Reading a minibinder's interface with a Rop-like protein

The target is a Rop-like protein from Pseudomonas, or possibly one domain of it: MNRQAYFLEAERLSDDFAARAKAVDDYMNTAPDLADDEAYKKLCDLQSEASAAAGRWSSHCENNRSHIRSV

The starting design is an 82-residue minibinder: MSYEEVRDELLDLMAEALENPEKAIEEIEEFVREYFSEEEREELEEAIEALKEAAEEDPDNYRFAIGKAAERIKRILRRVFQ

Predicted structure:
Amino acid sequence: MNRQAYFLEAERLSDDFAARAKAVDDYMNTAPDLADDEAYKKLCDLQSEASAAAGRWSSHCENNRSHIRSV
Amino acid sequence: MSYEEVRDELLDLMAEALENPEKAIEEIEEFVREYFSEEEREELEEAIEALKEAAEEDPDNYRFAIGKAAERIKRILRRVFQ
Repeated sequence: MNRQAYFLEAERLSDDFAARAKAVDDYMNTAPDLADDEAYKKLCDLQSEASAAAGRWSSHCENNRSHIRSV
Repeated sequence: MSYEEVRDELLDLMAEALENPEKAIEEIEEFVREYFSEEEREELEEAIEALKEAAEEDPDNYRFAIGKAAERIKRILRRVFQ
């Protein structure tokens, strides 16, 4: 993977994670009643999606960083 | 330093923060101090303080703070280097 492709993918993945993190924040700003099982499950599902996006971002950088040391 | 070079380094630091938050936060603070004026970095310091607080709790809170900070930092970079 060349340097340009590495950083383009890293930016795309960071943007995807930022979108997932925002979705959690937006949901919490609606003041859901977390004593309700369905509302709590929705929060957990949104958090899980954000965590998975973070994992994709960190894995991309970890797996490919050493391969971009050329100019 | 160009926008692309600053962006690239910050994205690497943010990705490292997902795995090793305490060290990465220190490196992010040093990077921001080097490349931003006190006025510009004021906007970033709220996001950095949120990272520090989240790092004391649990990884999911910290990762959400990283996502917010990454988007905010990219917007600030575009303003500074336009």

The target's site is mostly helical. It includes aromatic residues (Phe7, Phe17, Trp57), small ones (Ser14, Ala50, Ser51, Ala54, Ser58), acids (Glu11, Asp15, Glu62) and arginines (Arg3, Arg65, Arg69).

All structures and outcomes here are computed, and none has been confirmed by experiment. Each trial makes one or two substitutions in the parent sequence, meaning the best binder design so far, and is compared with it.

Q: The starting design has no reliable pose, so its contacts are unknown. Is complex formation predicted to be favoured or disfavoured by L11F in helix 1 together with D60Q in helix 4?

A: Favoured, and both substitutions enter the parent sequence. Binder Phe11 packs against target Phe7, Glu11 and Ser14, while binder Gln60 makes no lasting contact. The ring plausibly supplies an anchor, though this trial cannot separate the two changes.

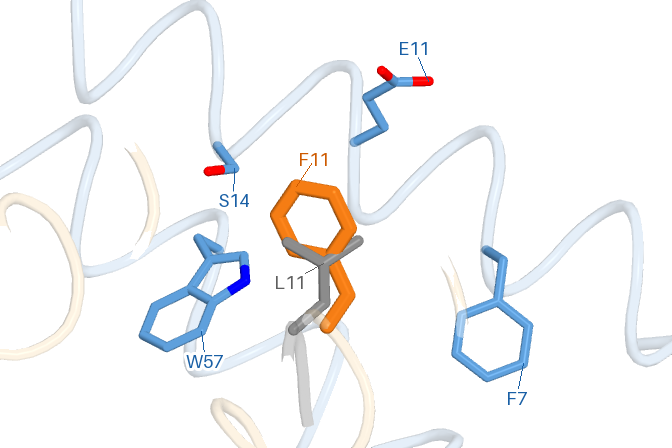
L11F beside target Phe7, Glu11, Ser14 and Trp57, with the old side chain gray, the new one orange and target residues blue. The close-ups each come from a single predicted structure, whose polar contacts are dashed; the description keeps to bonds found in a majority of the models.

Q: Binder Phe64, in helix 4, rests on target Phe17, Ala50 and Ser51. What does F64L do to predicted affinity?

A: It lowers it, and the pose becomes uncertain. Leucine is also hydrophobic, but probably covers this patch less well than a broad, flat ring.

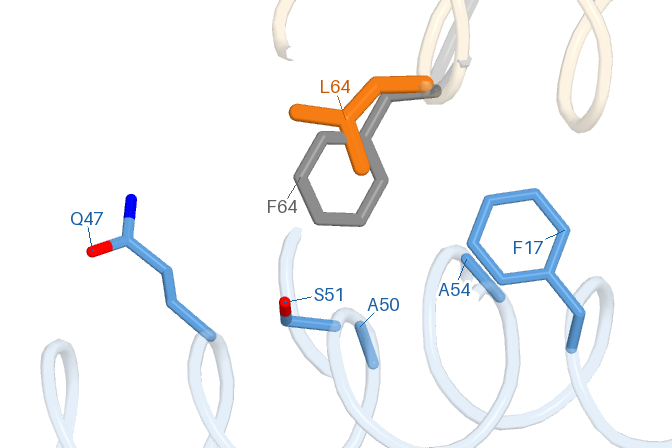
F64L overlaid on the parent's pose, with target Phe17, Ala50 and Ser51.

Q: Binder Arg63, in helix 4, only grazes target Ser51, Ala54, Gly55, Trp57 and Ser58. What does R63K do to modelled binding?

A: Nothing notable, so arginine stays. Lysine packs against target Ser58 and hydrogen bonds to it. Either flexible, positive side chain seems to fit.

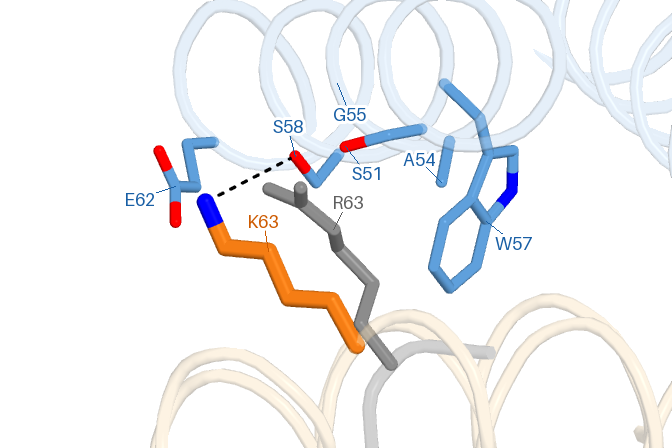
R63K with target Trp57, Ser58 and Glu62.

Q: In binder helix 1, Tyr3 brushes target Glu11 and Met14 lies against target Trp57. Is the Y3K, M14W variant predicted to bind more tightly or more loosely than the parent sequence?

A: More loosely, with no dependable pose. A rigid tryptophan may crowd target Trp57 where methionine can bend, but Y3K could also be responsible.

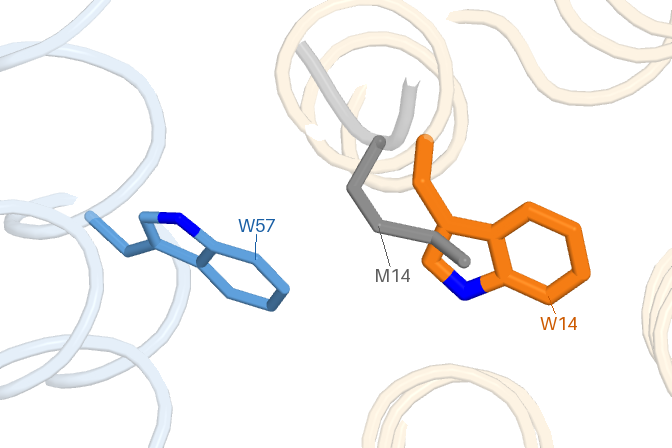
M14W with target Trp57.

Q: Binder Glu19, in helix 1, forms a salt bridge with target Arg65. Is the E19Q variant expected to be a stronger binder?

A: No, weaker, and its placement is uncertain. Glutamine has a similar shape but no charge, suggesting that attraction to the arginine matters.

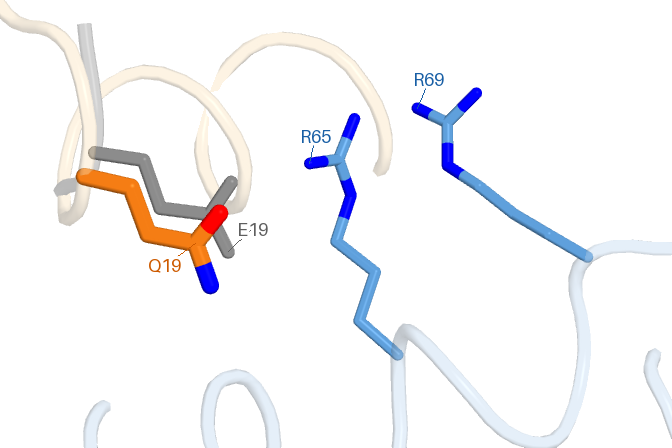
E19Q with target Arg65 and Arg69.

Q: Binder Asp12, also in helix 1, holds target Arg65 through a salt bridge and a backbone hydrogen bond. True or false: D12N would boost predicted affinity.

A: False; it goes down, and no clear pose remains. An amide can hydrogen bond but cannot form a salt bridge, so lost charge is again the likely cause.

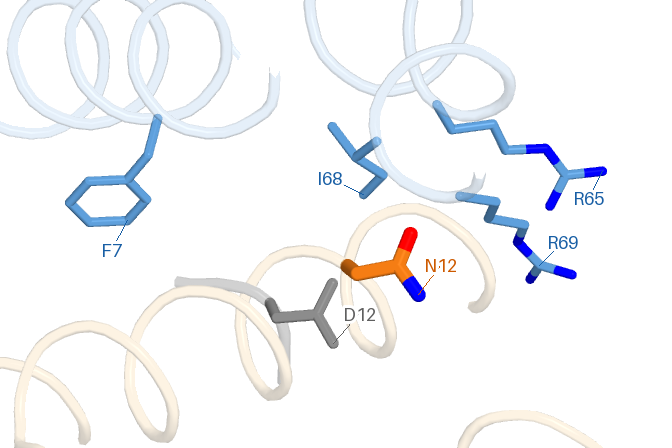
D12N with target Phe7, Arg65 and Arg69.

Q: In binder helix 1, Tyr3 lightly touches target Glu11 and Asp8 packs against target Phe7. Do Y3E and D8E together favour or disfavour the modelled complex?

A: Neither, and both are left behind. Binder Glu3 has no stable partner, while Glu8 keeps target Phe7 and adds a salt bridge to target Arg3. Binder Phe11 gains target Ala10 and Trp57, but binder Glu19 loses its bridge to target Arg65. These and other shifts may cancel out.

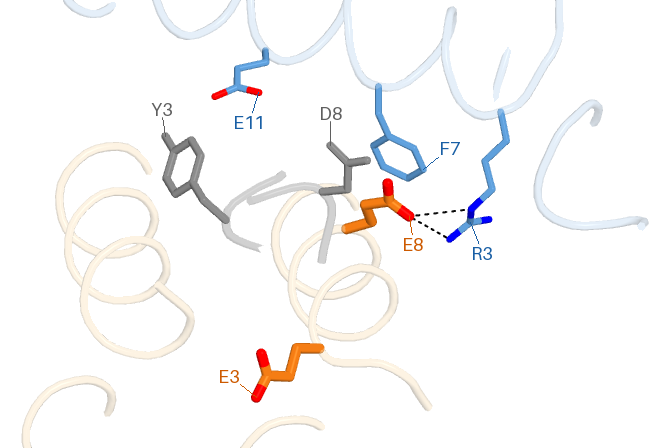
Y3E and D8E with target Arg3, Phe7 and Glu11.

Q: Binder Arg63 still skims the target between Ser51 and Ser58. What does R63W do to computed affinity?

A: It lowers it, leaving the pose unresolved. Unlike lysine, tryptophan gives up both charge and flexibility, and its bulk may fit poorly here.

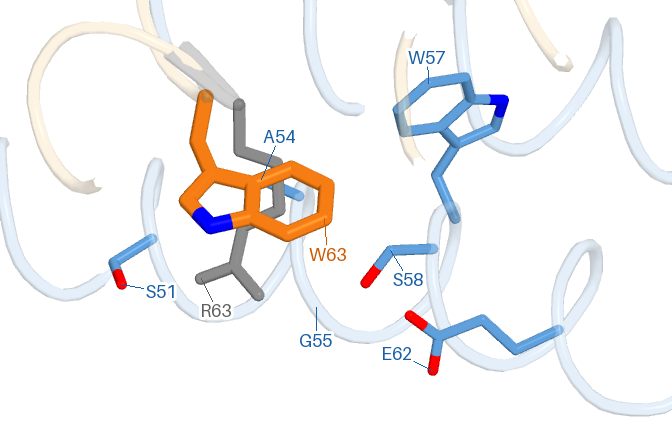
R63W overlaid on the parent's pose, with target Trp57, Ser58 and Glu62.

Q: Binder Phe11 contacts target Phe7, Glu11 and Ser14, and binder Asp12 pairs with target Arg65. What do F11N and D12W together do to predicted binding?

A: They weaken it, and the binder has no reliable placement. Losing the ring's packing or the acid's charge could each explain this.

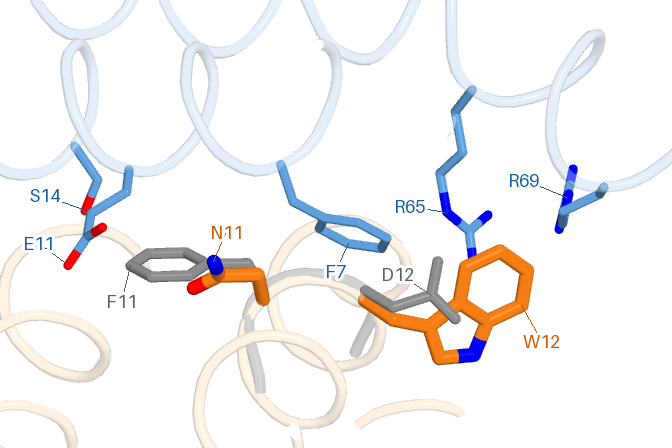
F11N and D12W overlaid on the parent's pose, with target Phe7, Glu11, Ser14 and Arg65.

Q: Binder Gly67, in helix 4, makes only faint contact with target Phe17. Is the G67A variant a tighter or a looser binder in the prediction?

A: Much tighter, and G67A joins the parent sequence. The new methyl group packs against target Ala54 and Trp57. It probably fills a small gap, and alanine also favours a helix more than glycine does. Elsewhere, binder Arg63 gains a salt bridge to target Glu62, while binder Lys74 loses one to target Glu11.

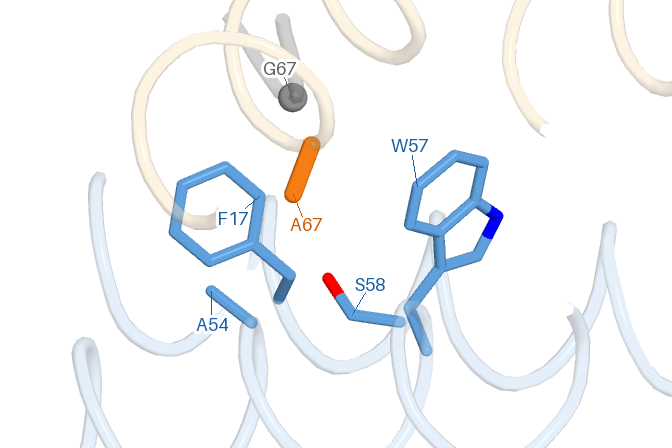
G67A with target Phe17, Ala54 and Trp57.

Q: Binder Glu19 now only just reaches target Arg65. Is the E19D variant predicted to be stronger than the parent sequence?

A: No, equivalent, so glutamate stays. Aspartate forms a salt bridge with target Arg65. Taken with E19Q, this suggests that charge matters more here than length or any one bridge.

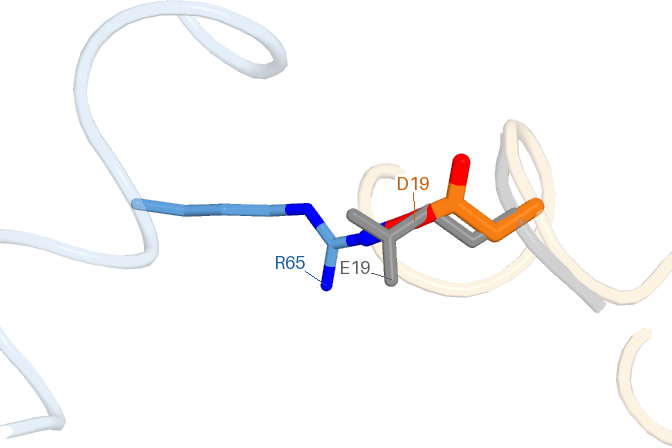
E19D with target Arg65.

Q: Binder Ile66, in helix 4, leans on target Trp57. True or false: I66L would raise modelled affinity.

A: True, and the substitution is kept. Leucine touches the same tryptophan, so that contact alone does not explain the gain. Its shape or greater helix preference may seat the helix better: binder Ala67 now also meets target Phe17, and binder Phe64 trades target Ala54 for Ala50.

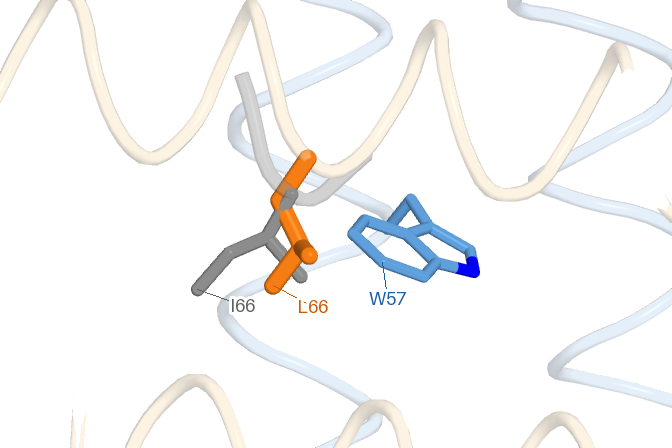
I66L with target Trp57.

Q: Binder Asp12 now packs against target Phe7 while bridging to target Arg65. Is complex formation expected to be favoured or disfavoured by D12E?

A: Favoured, and D12E is carried forward. Glutamate keeps the Phe7 contact but pairs with target Arg3 instead. The extra carbon seems to put the charge in a better place.

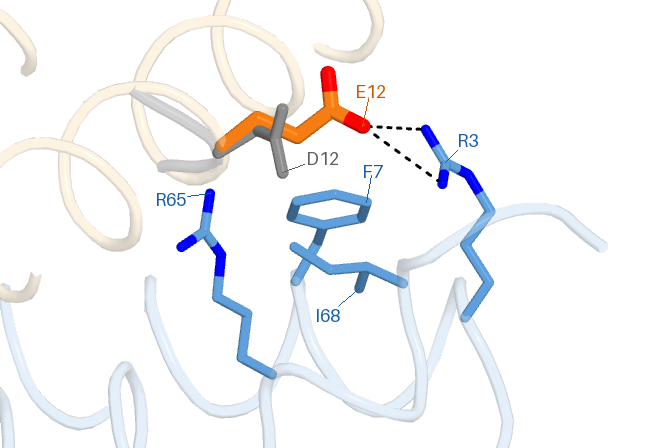
D12E with target Arg3, Phe7 and Arg65.

Q: Binder Phe64 covers target Phe17, Ala50 and Ser51. What does F64Y do to predicted affinity?

A: Nothing meaningful, so phenylalanine remains. Tyrosine keeps that packing and adds a hydrogen bond to target Gln47. With leucine having fared worse, the ring appears to be what counts.

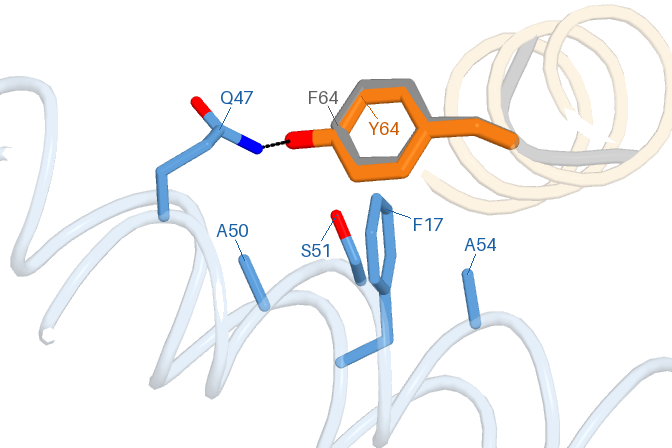
F64Y with target Phe17, Gln47, Ala50 and Ser51.

Q: Binder Glu71, in helix 4, lies against target Phe17 and Ala18. What does E71A do to computed binding?

A: It holds steady, and the parent sequence is unchanged. Alanine retains only the Phe17 contact, and binder Lys74 loses a hydrogen bond to target Ser14. The lost contacts seem to contribute little.

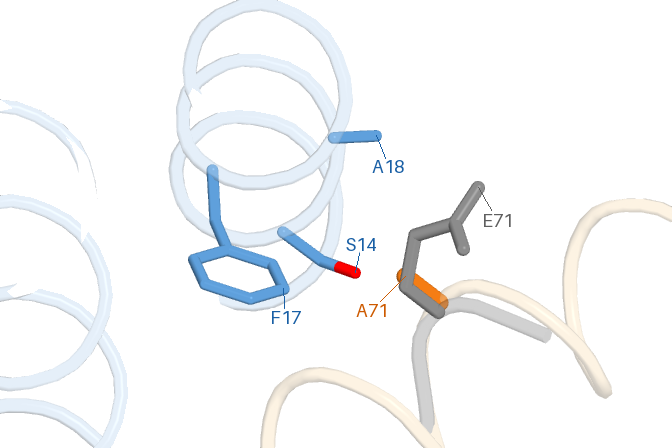
E71A with target Ser14, Phe17 and Ala18.

Q: Binder Lys68, in helix 4, also touches target Phe17. Is the K68M variant predicted to be tighter or looser?

A: Neither, so lysine stays. Methionine meets the same ring, suggesting that the packing needs a nonpolar stretch of side chain, which both provide.

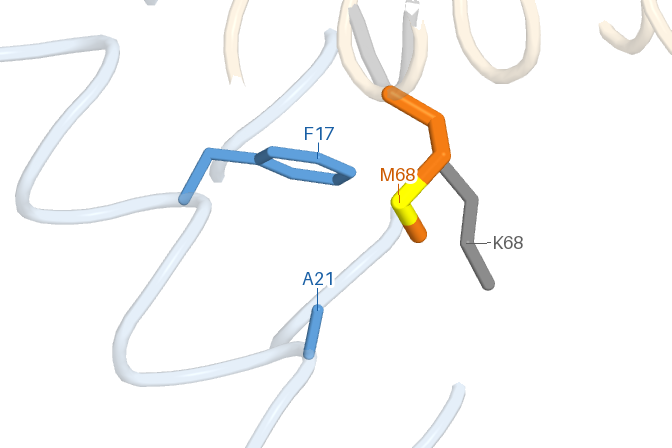
K68M with target Phe17 and Ala21.

Q: Binder Arg63 now packs against target Ser58 and forms a salt bridge with target Glu62. In this setting, is the R63K variant a stronger binder as modelled?

A: No, equivalent, and arginine is retained. Lysine reproduces both contacts, so the two again look interchangeable.

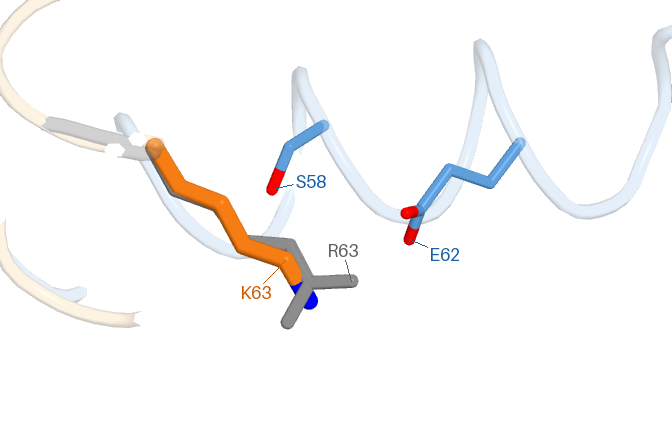
R63K with target Ser58 and Glu62.

Q: Binder Phe11 now spans target Phe7, Ala10, Glu11, Ser14 and Trp57. True or false: F11V would boost predicted affinity.

A: False; it falls, and phenylalanine stays. Valine touches target Tyr6, Phe7 and Ala10 but loses Glu11, Ser14 and Trp57. It is probably too short to reach across the site, and this single substitution supports a role for the ring in the earlier paired changes.

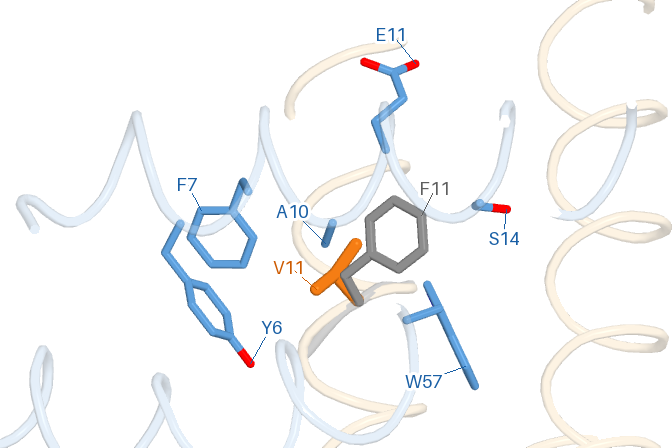
F11V with target Tyr6, Phe7, Ala10, Glu11, Ser14 and Trp57.

The best design carries L11F, D12E, D60Q, I66L and G67A. It has a confidently modelled interface and is predicted to bind far better than the start: MSYEEVRDELFELMAEALENPEKAIEEIEEFVREYFSEEEREELEEAIEALKEAAEEDPQNYRFALAKAAERIKRILRRVFQ

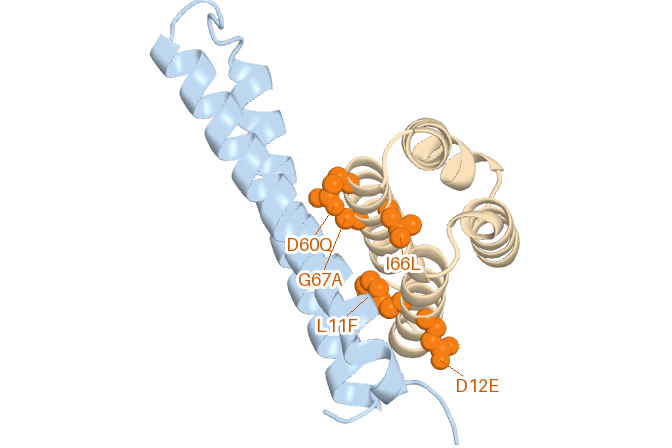
The whole final complex, with the target pale blue, the binder pale orange and side chains that differ from the start as orange spheres.

The predictions favour a binder whose helices 1 and 4 pack around target Phe7, Phe17 and Trp57. That core wants phenylalanine at binder position 11, phenylalanine or tyrosine at 64, leucine over isoleucine at 66 and alanine over glycine at 67. Binder Met14 also rests on the tryptophan, though it is never varied alone.

Around the core, the predictions favour complementary charge: glutamate at binder position 12 for target Arg3, either acid at 19 for target Arg65, and arginine or lysine at 63 for target Glu62. Binder positions 68 and 71 tolerate the changes tried. The moves to avoid are swapping the rings at 11 or 64 for smaller side chains, neutralising the acids at 12 or 19, and placing tryptophan at 63. An extra hydrogen bond or salt bridge does not by itself ensure better predicted binding.